# Reading a nanobody interface with a lysozyme inhibitor

The target is a C-type lysozyme inhibitor domain-containing protein from Pseudoalteromonas, and the binder is a 122-residue nanobody.

Target sequence: MRVLVYFLLVGLIACSNNYQVSTINYKNLTKSQTFTLTSTCGDKVIAIKIEGYGNSTGSSVIHLMLNGEAYKSETLDGEFRFKWSGDWYSEKAIIRYIANSDSITNLTLSYRMECV

Starting nanobody: QVQLVESGGGLVQAGGSLRLSCAASGFTFSDYNMAWFRRAPGKEREFVAVILSERDPTFYTDSVKGRFTISRDHAKNTVSLQMNSLRPEDTAVYYCAAKLPSLWGLEGFAYWGQGTRVTVSA

Computed backbone of the complex, before any changes:
Amino acid sequence: MRVLVYFLLVGLIACSNNYQVSTINYKNLTKSQTFTLTSTCGDKVIAIKIEGYGNSTGSSVIHLMLNGEAYKSETLDGEFRFKWSGDWYSEKAIIRYIANSDSITNLTLSYRMECV
Amino acid sequence: QVQLVESGGGLVQAGGSLRLSCAASGFTFSDYNMAWFRRAPGKEREFVAVILSERDPTFYTDSVKGRFTISRDHAKNTVSLQMNSLRPEDTAVYYCAAKLPSLWGLEGFAYWGQGTRVTVSA
């Protein structure tokens, strides 16, 4: 049991070091801006998971961009939390924050890219 | 049974163009992510381009962005790779591949074609 489980778990666990979570904190956002999330595991990215949370004094929007277009979107209003995950085949992920003119937003992004 | 059959490879001068095609059968084509990979002599297989099943968004490896275009025809169950401005370093066997979208992208591509050879001469 332990030896067979170890071989299976070792195979899966051997990939775990490619899945480091990075966390970025943005305080008092009042202007639209772009954030670039980068891979810690090189050019073999196959998936991404992004979690965002924080608070905003008014409605603003955040996008996960793909090929210059919004691919995933969330409205940030009050206390918020969102998760995006799926297949991803790039070392970079572009996040665009679109400010409401009267909003102040505190945003934490936690992300990991899975690599082969 | 699943089949992926590539075509369109050949010899071309640097700066030229080729269009690769992959005919797919044996699965529900619209449910699958479709990709092109390539293997250059003496090197490992590398990702080139993918088109995702949901709304057909695309990804490209950096070295081919702006030169290569992946597309698919749902009516004909084909995925294509238009390769423009070819360079000698694009010389490789090109493989069509397919996978279902994963909840977490831990699984590799399940189905592979036999490949089509592209040679770009200086």
């Amino acid at each position: 049991m332990r030896v067979l489980v170890y071989f299976l778990l070792v195979g899966l666990i051997a990939c775990s070091n490619n899945y480091q979570v990075s966390t970025i904190n943005y305080k008092n956002l009042t202007k639209s801006q772009t954030f670039t999330l980068t891979s810690t595991c090189g050019d073999k990215v196959i998936a991404i998971k992004i979690e965002g949370y924080g608070n905003s004094t008014g409605s603003s929007v955040i996008h996960l961009m793909l090929n210059g277009e919004a691919y995933k979107s969330e409205t940030l209003d009050g206390e918020f939390r969102f998760k995006w995950s799926g297949d991803w085949y790039s070392e970079k992920a572009i996040i665009r924050y679109i400010a409401n003119s009267d909003s102040i937003t505190n945003l934490t992004l936690s992300y990991r890219m899975e690599c082969v | 049974q699943v089949q992926l059959v590539e075509s369109g490879g050949g010899l071309v001068q640097a700066g030229g163009s080729l269009r690769l095609s992959c005919a797919a059968s044996g699965f529900t084509f619209s449910d699958y992510n479709m990709a092109w990979f390539r293997r250059a002599p003496g090197k490992e297989r590398e990702f080139v381009a993918v088109i995702l099943s949901e709304r057909d968004p695309t990804f490209y490896t950096d070295s081919v962005k702006g030169r290569f275009t992946i597309s698919r025809d749902h009516a004909k169950n084909t995925v294509s790779l238009q390769m423009n401005s070819l360079r000698p370093e694009d010389t490789a066997v090109y493989y069509c591949a397919a996978k279902l979208p994963s909840l977490w992208g831990l699984e590799g591509f399940a189905y592979w074609g036999q490949g089509t050879r592209v040679t770009v001469s200086a």

The site on the target includes Leu66, Tyr71, Asp87 and Glu114 in strands, and Asn67, Trp88 and Tyr89 in loops. Numbering is sequential along each chain and follows no antibody scheme.

All structures and binding effects here are computed, and none is an experimental finding. Each variant makes one swap in the template, meaning the best design so far, and is compared with it.

## CDR2 and the target's aromatic residues

The binder's Pro57 rests against target Leu66 and Tyr71. What happens with P57K?

Prediction: The swap is beneficial in the calculation and enters the template. Lys57 keeps both contacts and adds a salt bridge to target Glu69, which may explain the gain, although binder Ser102 loses a hydrogen bond to target Asp87.

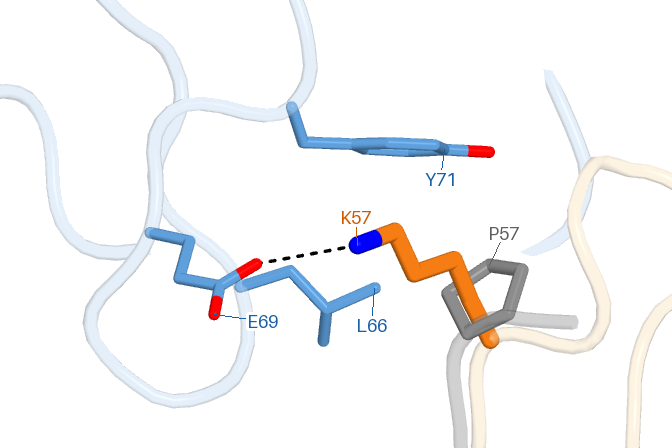
P57K, with the old side chain in gray, the new one in orange, and target Leu66, Glu69 and Tyr71 in blue. Here and below, any dashes link polar atoms that lie close in one sampled model; only those that persist from model to model count as bonds in the text.

Binder Val50 touches target Tyr89. How does the longer side chain of V50M fare?

Prediction: It ranks far worse, and no reliable binding pose emerges. Methionine may need more room than this position offers.

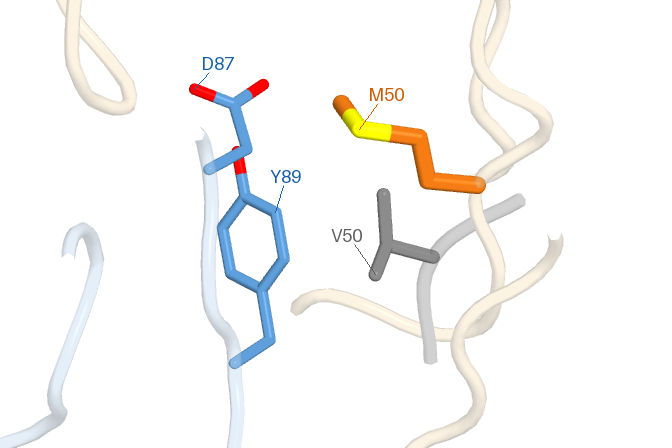
V50M beside target Asp87 and Tyr89.

The binder's Phe59 lies against target Leu66, Trp88, Tyr89 and Ser90. What does adding a hydroxyl with F59Y do?

Prediction: It is predicted to diminish binding sharply, leaving the nanobody's placement uncertain. Burying a polar group among largely nonpolar neighbors could be the cost.

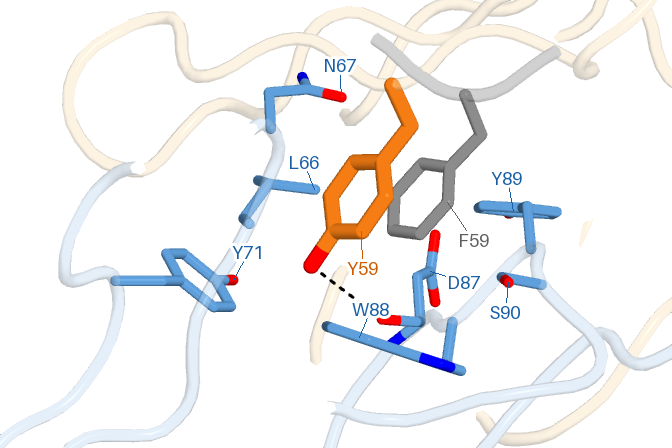
F59Y among target residues including Leu66, Trp88, Tyr89 and Ser90.

In the template, Glu54 both leans on target Tyr71 and hydrogen-bonds to it. What follows from E54L?

Prediction: The calculation strongly disfavors it and settles on no dependable pose. Leucine's side chain cannot hydrogen-bond, which suggests that the carboxylate matters.

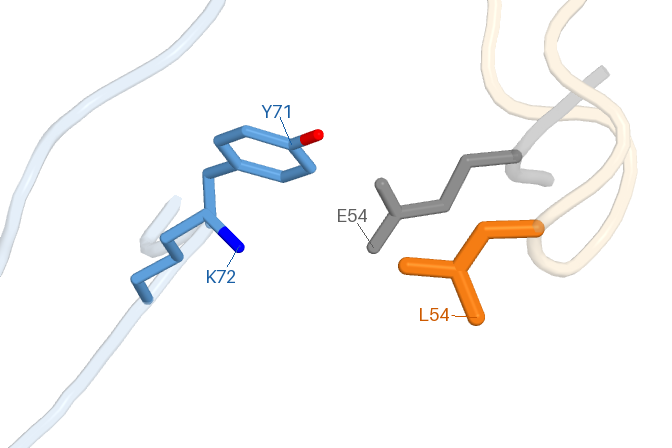
E54L near target Tyr71 and Lys72.

Next door, binder Arg55 contacts the same tyrosine and hydrogen-bonds to its backbone. How does R55Y compare?

Prediction: It ranks worse. Tyr55 makes no lasting target contact, perhaps because it lacks arginine's flexible reach. A hydrogen bond gained between binder Trp104 and target Glu114 apparently does not compensate.

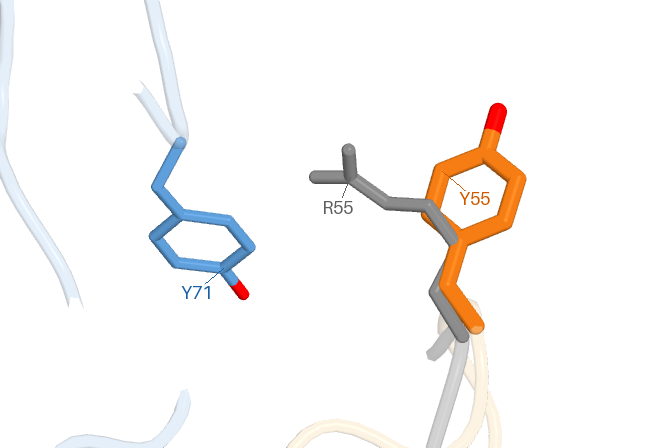
R55Y with target Tyr71.

## Around target Asp87, Tyr89 and Tyr71

In CDR3, Phe109 sits against target Tyr89. What comes of enlarging its ring with F109W?

Prediction: The swap is predicted to destabilize the complex. Trp109 only grazes target Asp87 and Tyr89, so the larger ring seems to fit less closely.

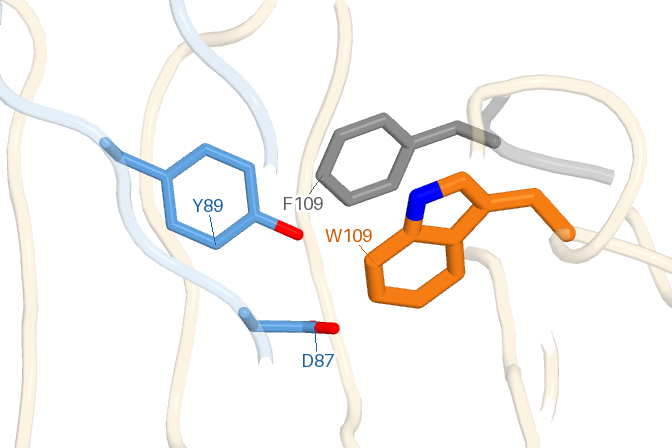
F109W beside target Asp87 and Tyr89.

Binder Lys99 forms a salt bridge with target Asp87. Where does K99H rank?

Prediction: Far worse, with no trustworthy pose. Histidine is shorter and mostly uncharged at neutral pH, so it probably cannot sustain the bridge.

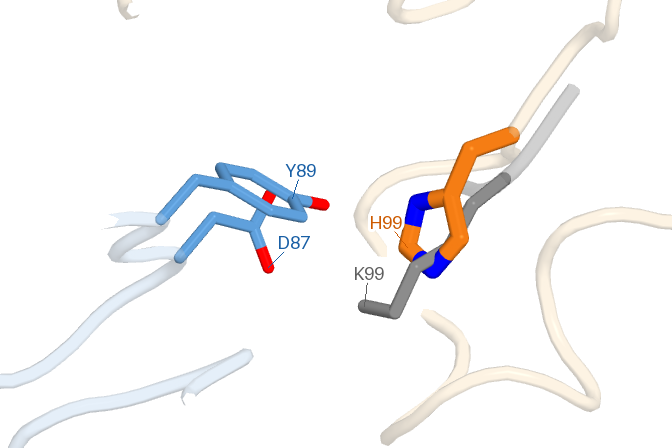
K99H with target Asp87 and Tyr89.

Return to binder Glu54, which touches and hydrogen-bonds to target Tyr71. What if E54Y puts a ring and a hydroxyl there?

Prediction: This is predicted to be strongly deleterious, and the bound arrangement is uncertain. Together with leucine, tyrosine points to a need for glutamate's charge or shape, beyond simply being able to hydrogen-bond.

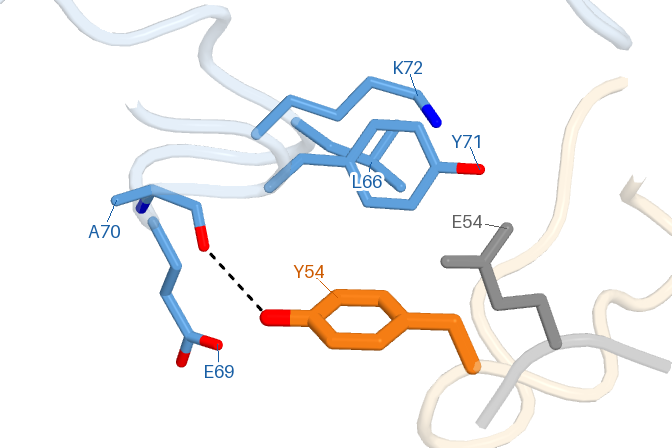
E54Y among target Leu66, Glu69, Ala70, Tyr71 and Lys72.

And R55W, which trades the binder arginine's packing and backbone hydrogen bond at target Tyr71 for a broad indole ring?

Prediction: The calculation disfavors it. Like Tyr55, Trp55 finds no steady partner, suggesting that a nearby target ring does not guarantee aromatic stacking.

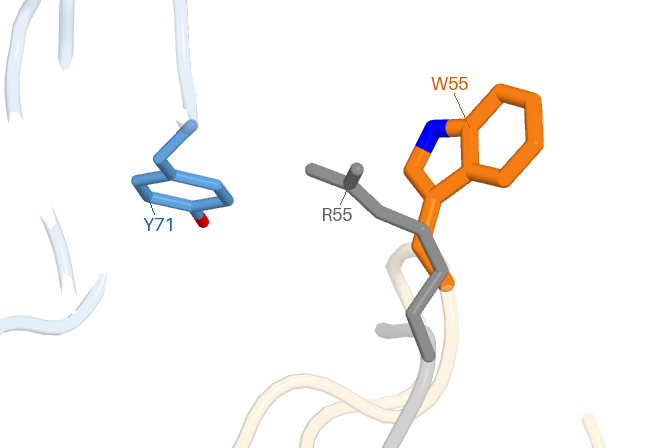
R55W with target Tyr71.

Binder Leu103 only brushes target Asp87. What is the effect of the positive charge in L103K?

Prediction: The variant ranks worse. Lys103 also just brushes that aspartate and forms no salt bridge. The contacts do not explain the drop.

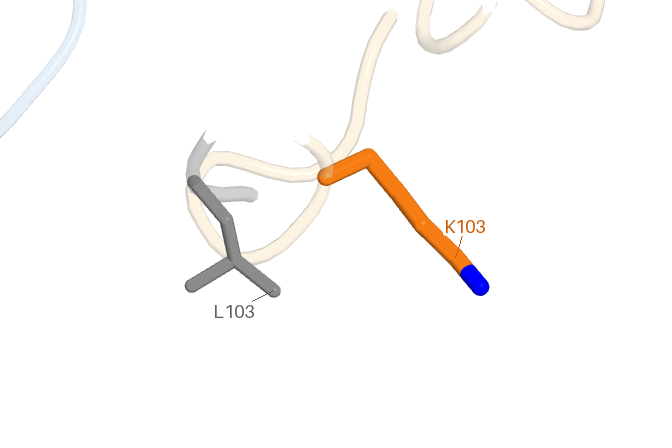
L103K, with no target residue close enough to be drawn.

In CDR1, Asn33 hydrogen-bonds to target Asp87. How does the complex respond to N33W?

Prediction: It is predicted to be greatly destabilized, and the nanobody cannot be placed with confidence. Tryptophan likely sacrifices the bond while crowding its surroundings.

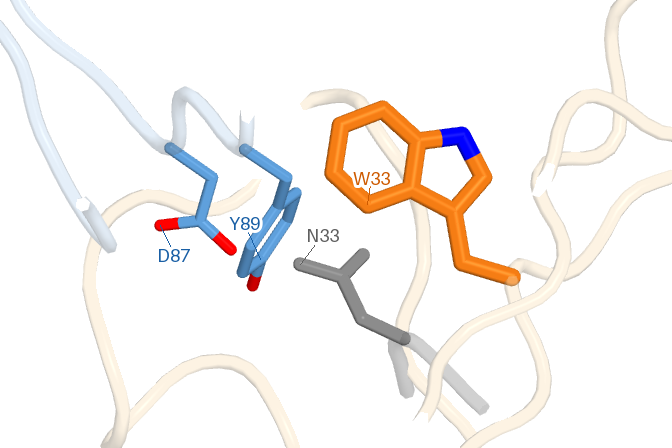
N33W near target Asp87 and Tyr89.

## CDR2 against the target's loops

The template still has Val50 against target Tyr89. What does shortening it with V50A do?

Prediction: It is predicted to boost binding, and this variant becomes the template. Ala50 still meets target Tyr89, while binder Phe109 loses its contact there. Binder Leu52 gains contact with target Asp87, and binder Trp104 hydrogen-bonds to target Glu114. With alanine ahead of valine and methionine far behind, a small residue may let the surfaces settle together.

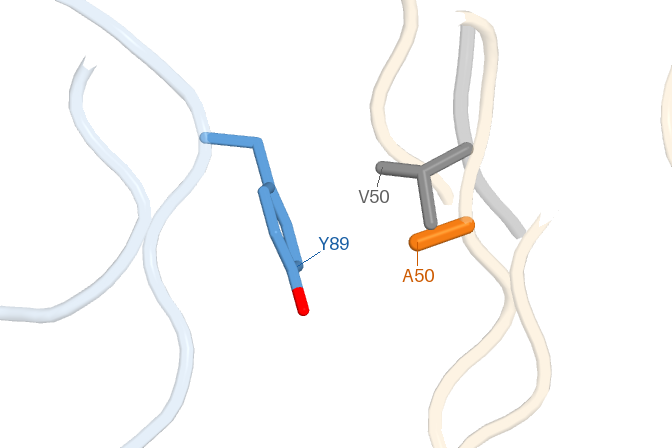
V50A beside target Tyr89.

Binder Thr58 hydrogen-bonds through its backbone to target Asn67. What about T58D?

Prediction: It is disfavored by the calculation, even though Asp58 keeps that bond and adds another to the same asparagine. The contacts alone do not account for this, though stripping water from a carboxylate can cost more than a bond returns.

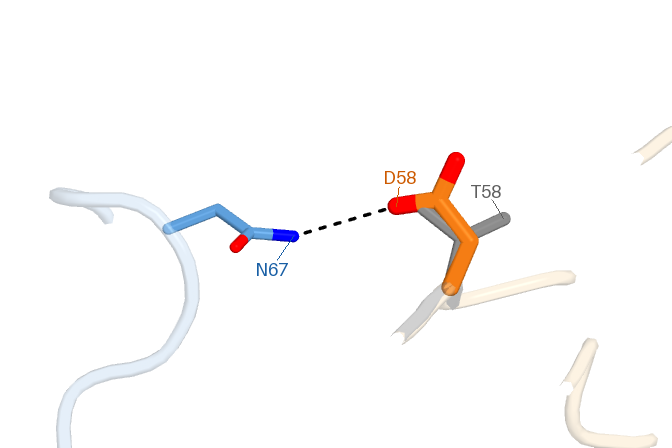
T58D near target Asn67, with the old binder laid onto the new pose.

## CDR3 and CDR2 across the site

Binder Gly108 has no steady contact with the target. How does G108D turn out?

Prediction: It ranks better and joins the template. Asp108 lies against target Val116, and the pose shifts. Binder Asn33 gains a hydrogen bond to target Tyr89, binder Leu52 meets that ring, and binder Thr58 adds a hydrogen bond to target Asn67.

Meanwhile, binder Lys57 loses its bridge to target Glu69, and binder Lys99 and Trp104 lose packing against target Asp87 and Ala47, respectively. The benefit may come from the overall repositioning more than from any single contact.

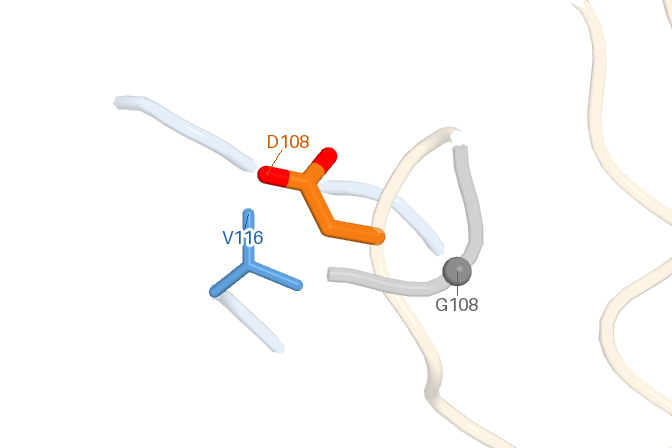
G108D near target Val116, with the old binder laid onto the new pose.

Binder Lys99 retains its salt bridge to target Asp87. What happens with K99M, similar in length but uncharged?

Prediction: The swap is predicted to be highly deleterious, and no convincing pose is found. Methionine and histidine both lack a dependable positive charge, the likely requirement here.

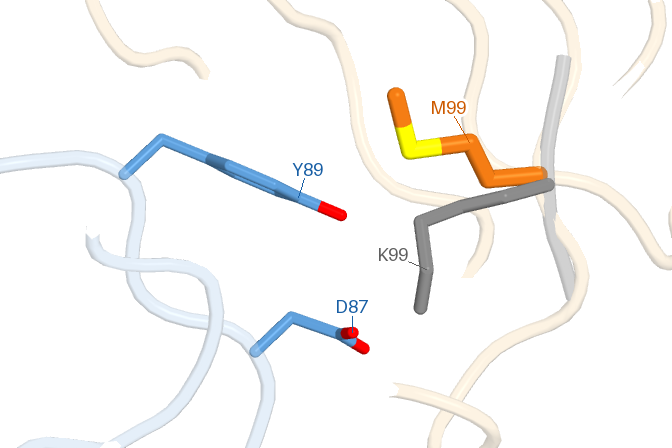
K99M with target Asp87 and Tyr89, the variant laid onto the earlier design's pose.

Binder Phe59 now touches target Leu66, Trp88 and Tyr89. How does F59I, another nonpolar option, compare?

Prediction: It ranks far worse, with its placement unresolved. Taken with the tyrosine variant, this suggests that the patch needs a side chain both flat and nonpolar.

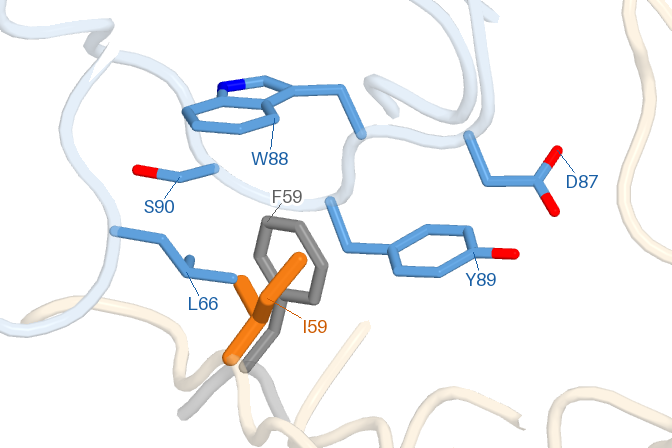
F59I among target Leu66, Asp87, Trp88, Tyr89 and Ser90.

In this template, binder Phe109 again contacts target Tyr89. What does the flexible chain of F109M bring?

Prediction: It is predicted to diminish binding greatly. Met109 scarcely reaches the tyrosine, binder Asn33 loses its hydrogen bond to it, and binder Leu52 loses contact with target Asp87 and Tyr89. Binder Trp104 does gain contacts with target Lys49 and Arg112. Since tryptophan also fares worse, phenylalanine's particular shape may brace this region.

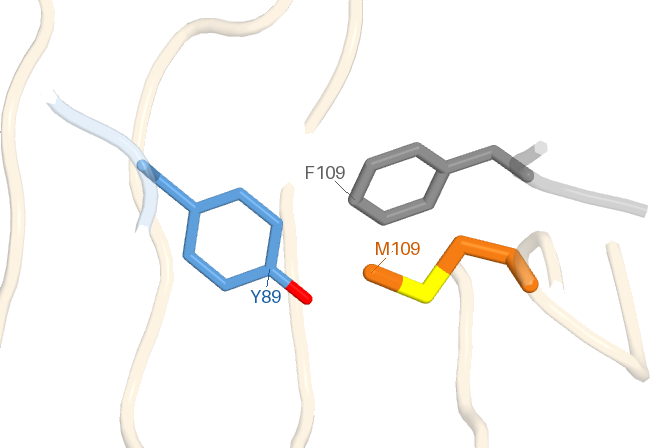
F109M beside target Tyr89.

## The interface as a whole

The best design carries V50A+P57K+G108D. It ranks far better than the start, and its interface is predicted with confidence.

Final nanobody: QVQLVESGGGLVQAGGSLRLSCAASGFTFSDYNMAWFRRAPGKEREFVAAILSERDKTFYTDSVKGRFTISRDHAKNTVSLQMNSLRPEDTAVYYCAAKLPSLWGLEDFAYWGQGTRVTVSA

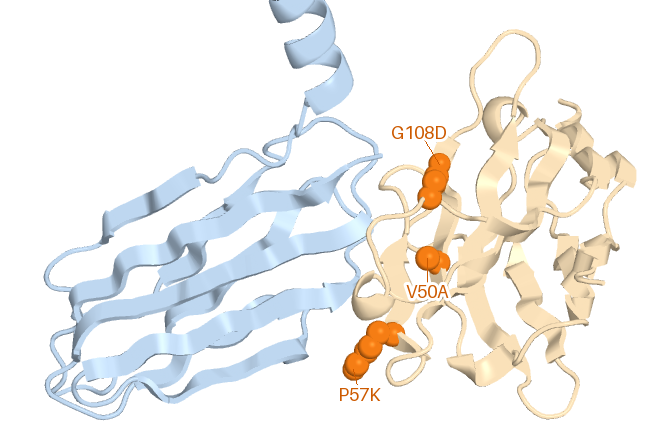
The final complex, with the target in pale blue, the binder in pale orange, and side chains that differ from the start as orange spheres.

What does this target want from a binder? At target Asp87, the predictions favor a positive Lys99 and a compact, polar Asn33, with Ser102 adding hydrogen bonds. Around target Tyr89, they favor close nonpolar packing, with phenylalanines at binder positions 59 and 109 and a small alanine at 50, alongside Phe47 and Leu52.

Near target Tyr71, the preferred binder residues are charged and flexible: Arg55, Lys57 and Glu54, which in the final model also forms a salt bridge with target Lys72. Aspartate is favored over glycine at binder position 108, while Thr58 and Leu103 outrank the replacements tried.

The predictions argue against adding bulk at binder positions 33 or 50, removing the charge at 54 or 99, placing aromatic rings at 55, or replacing Phe59 or Phe109, even with close chemical relatives.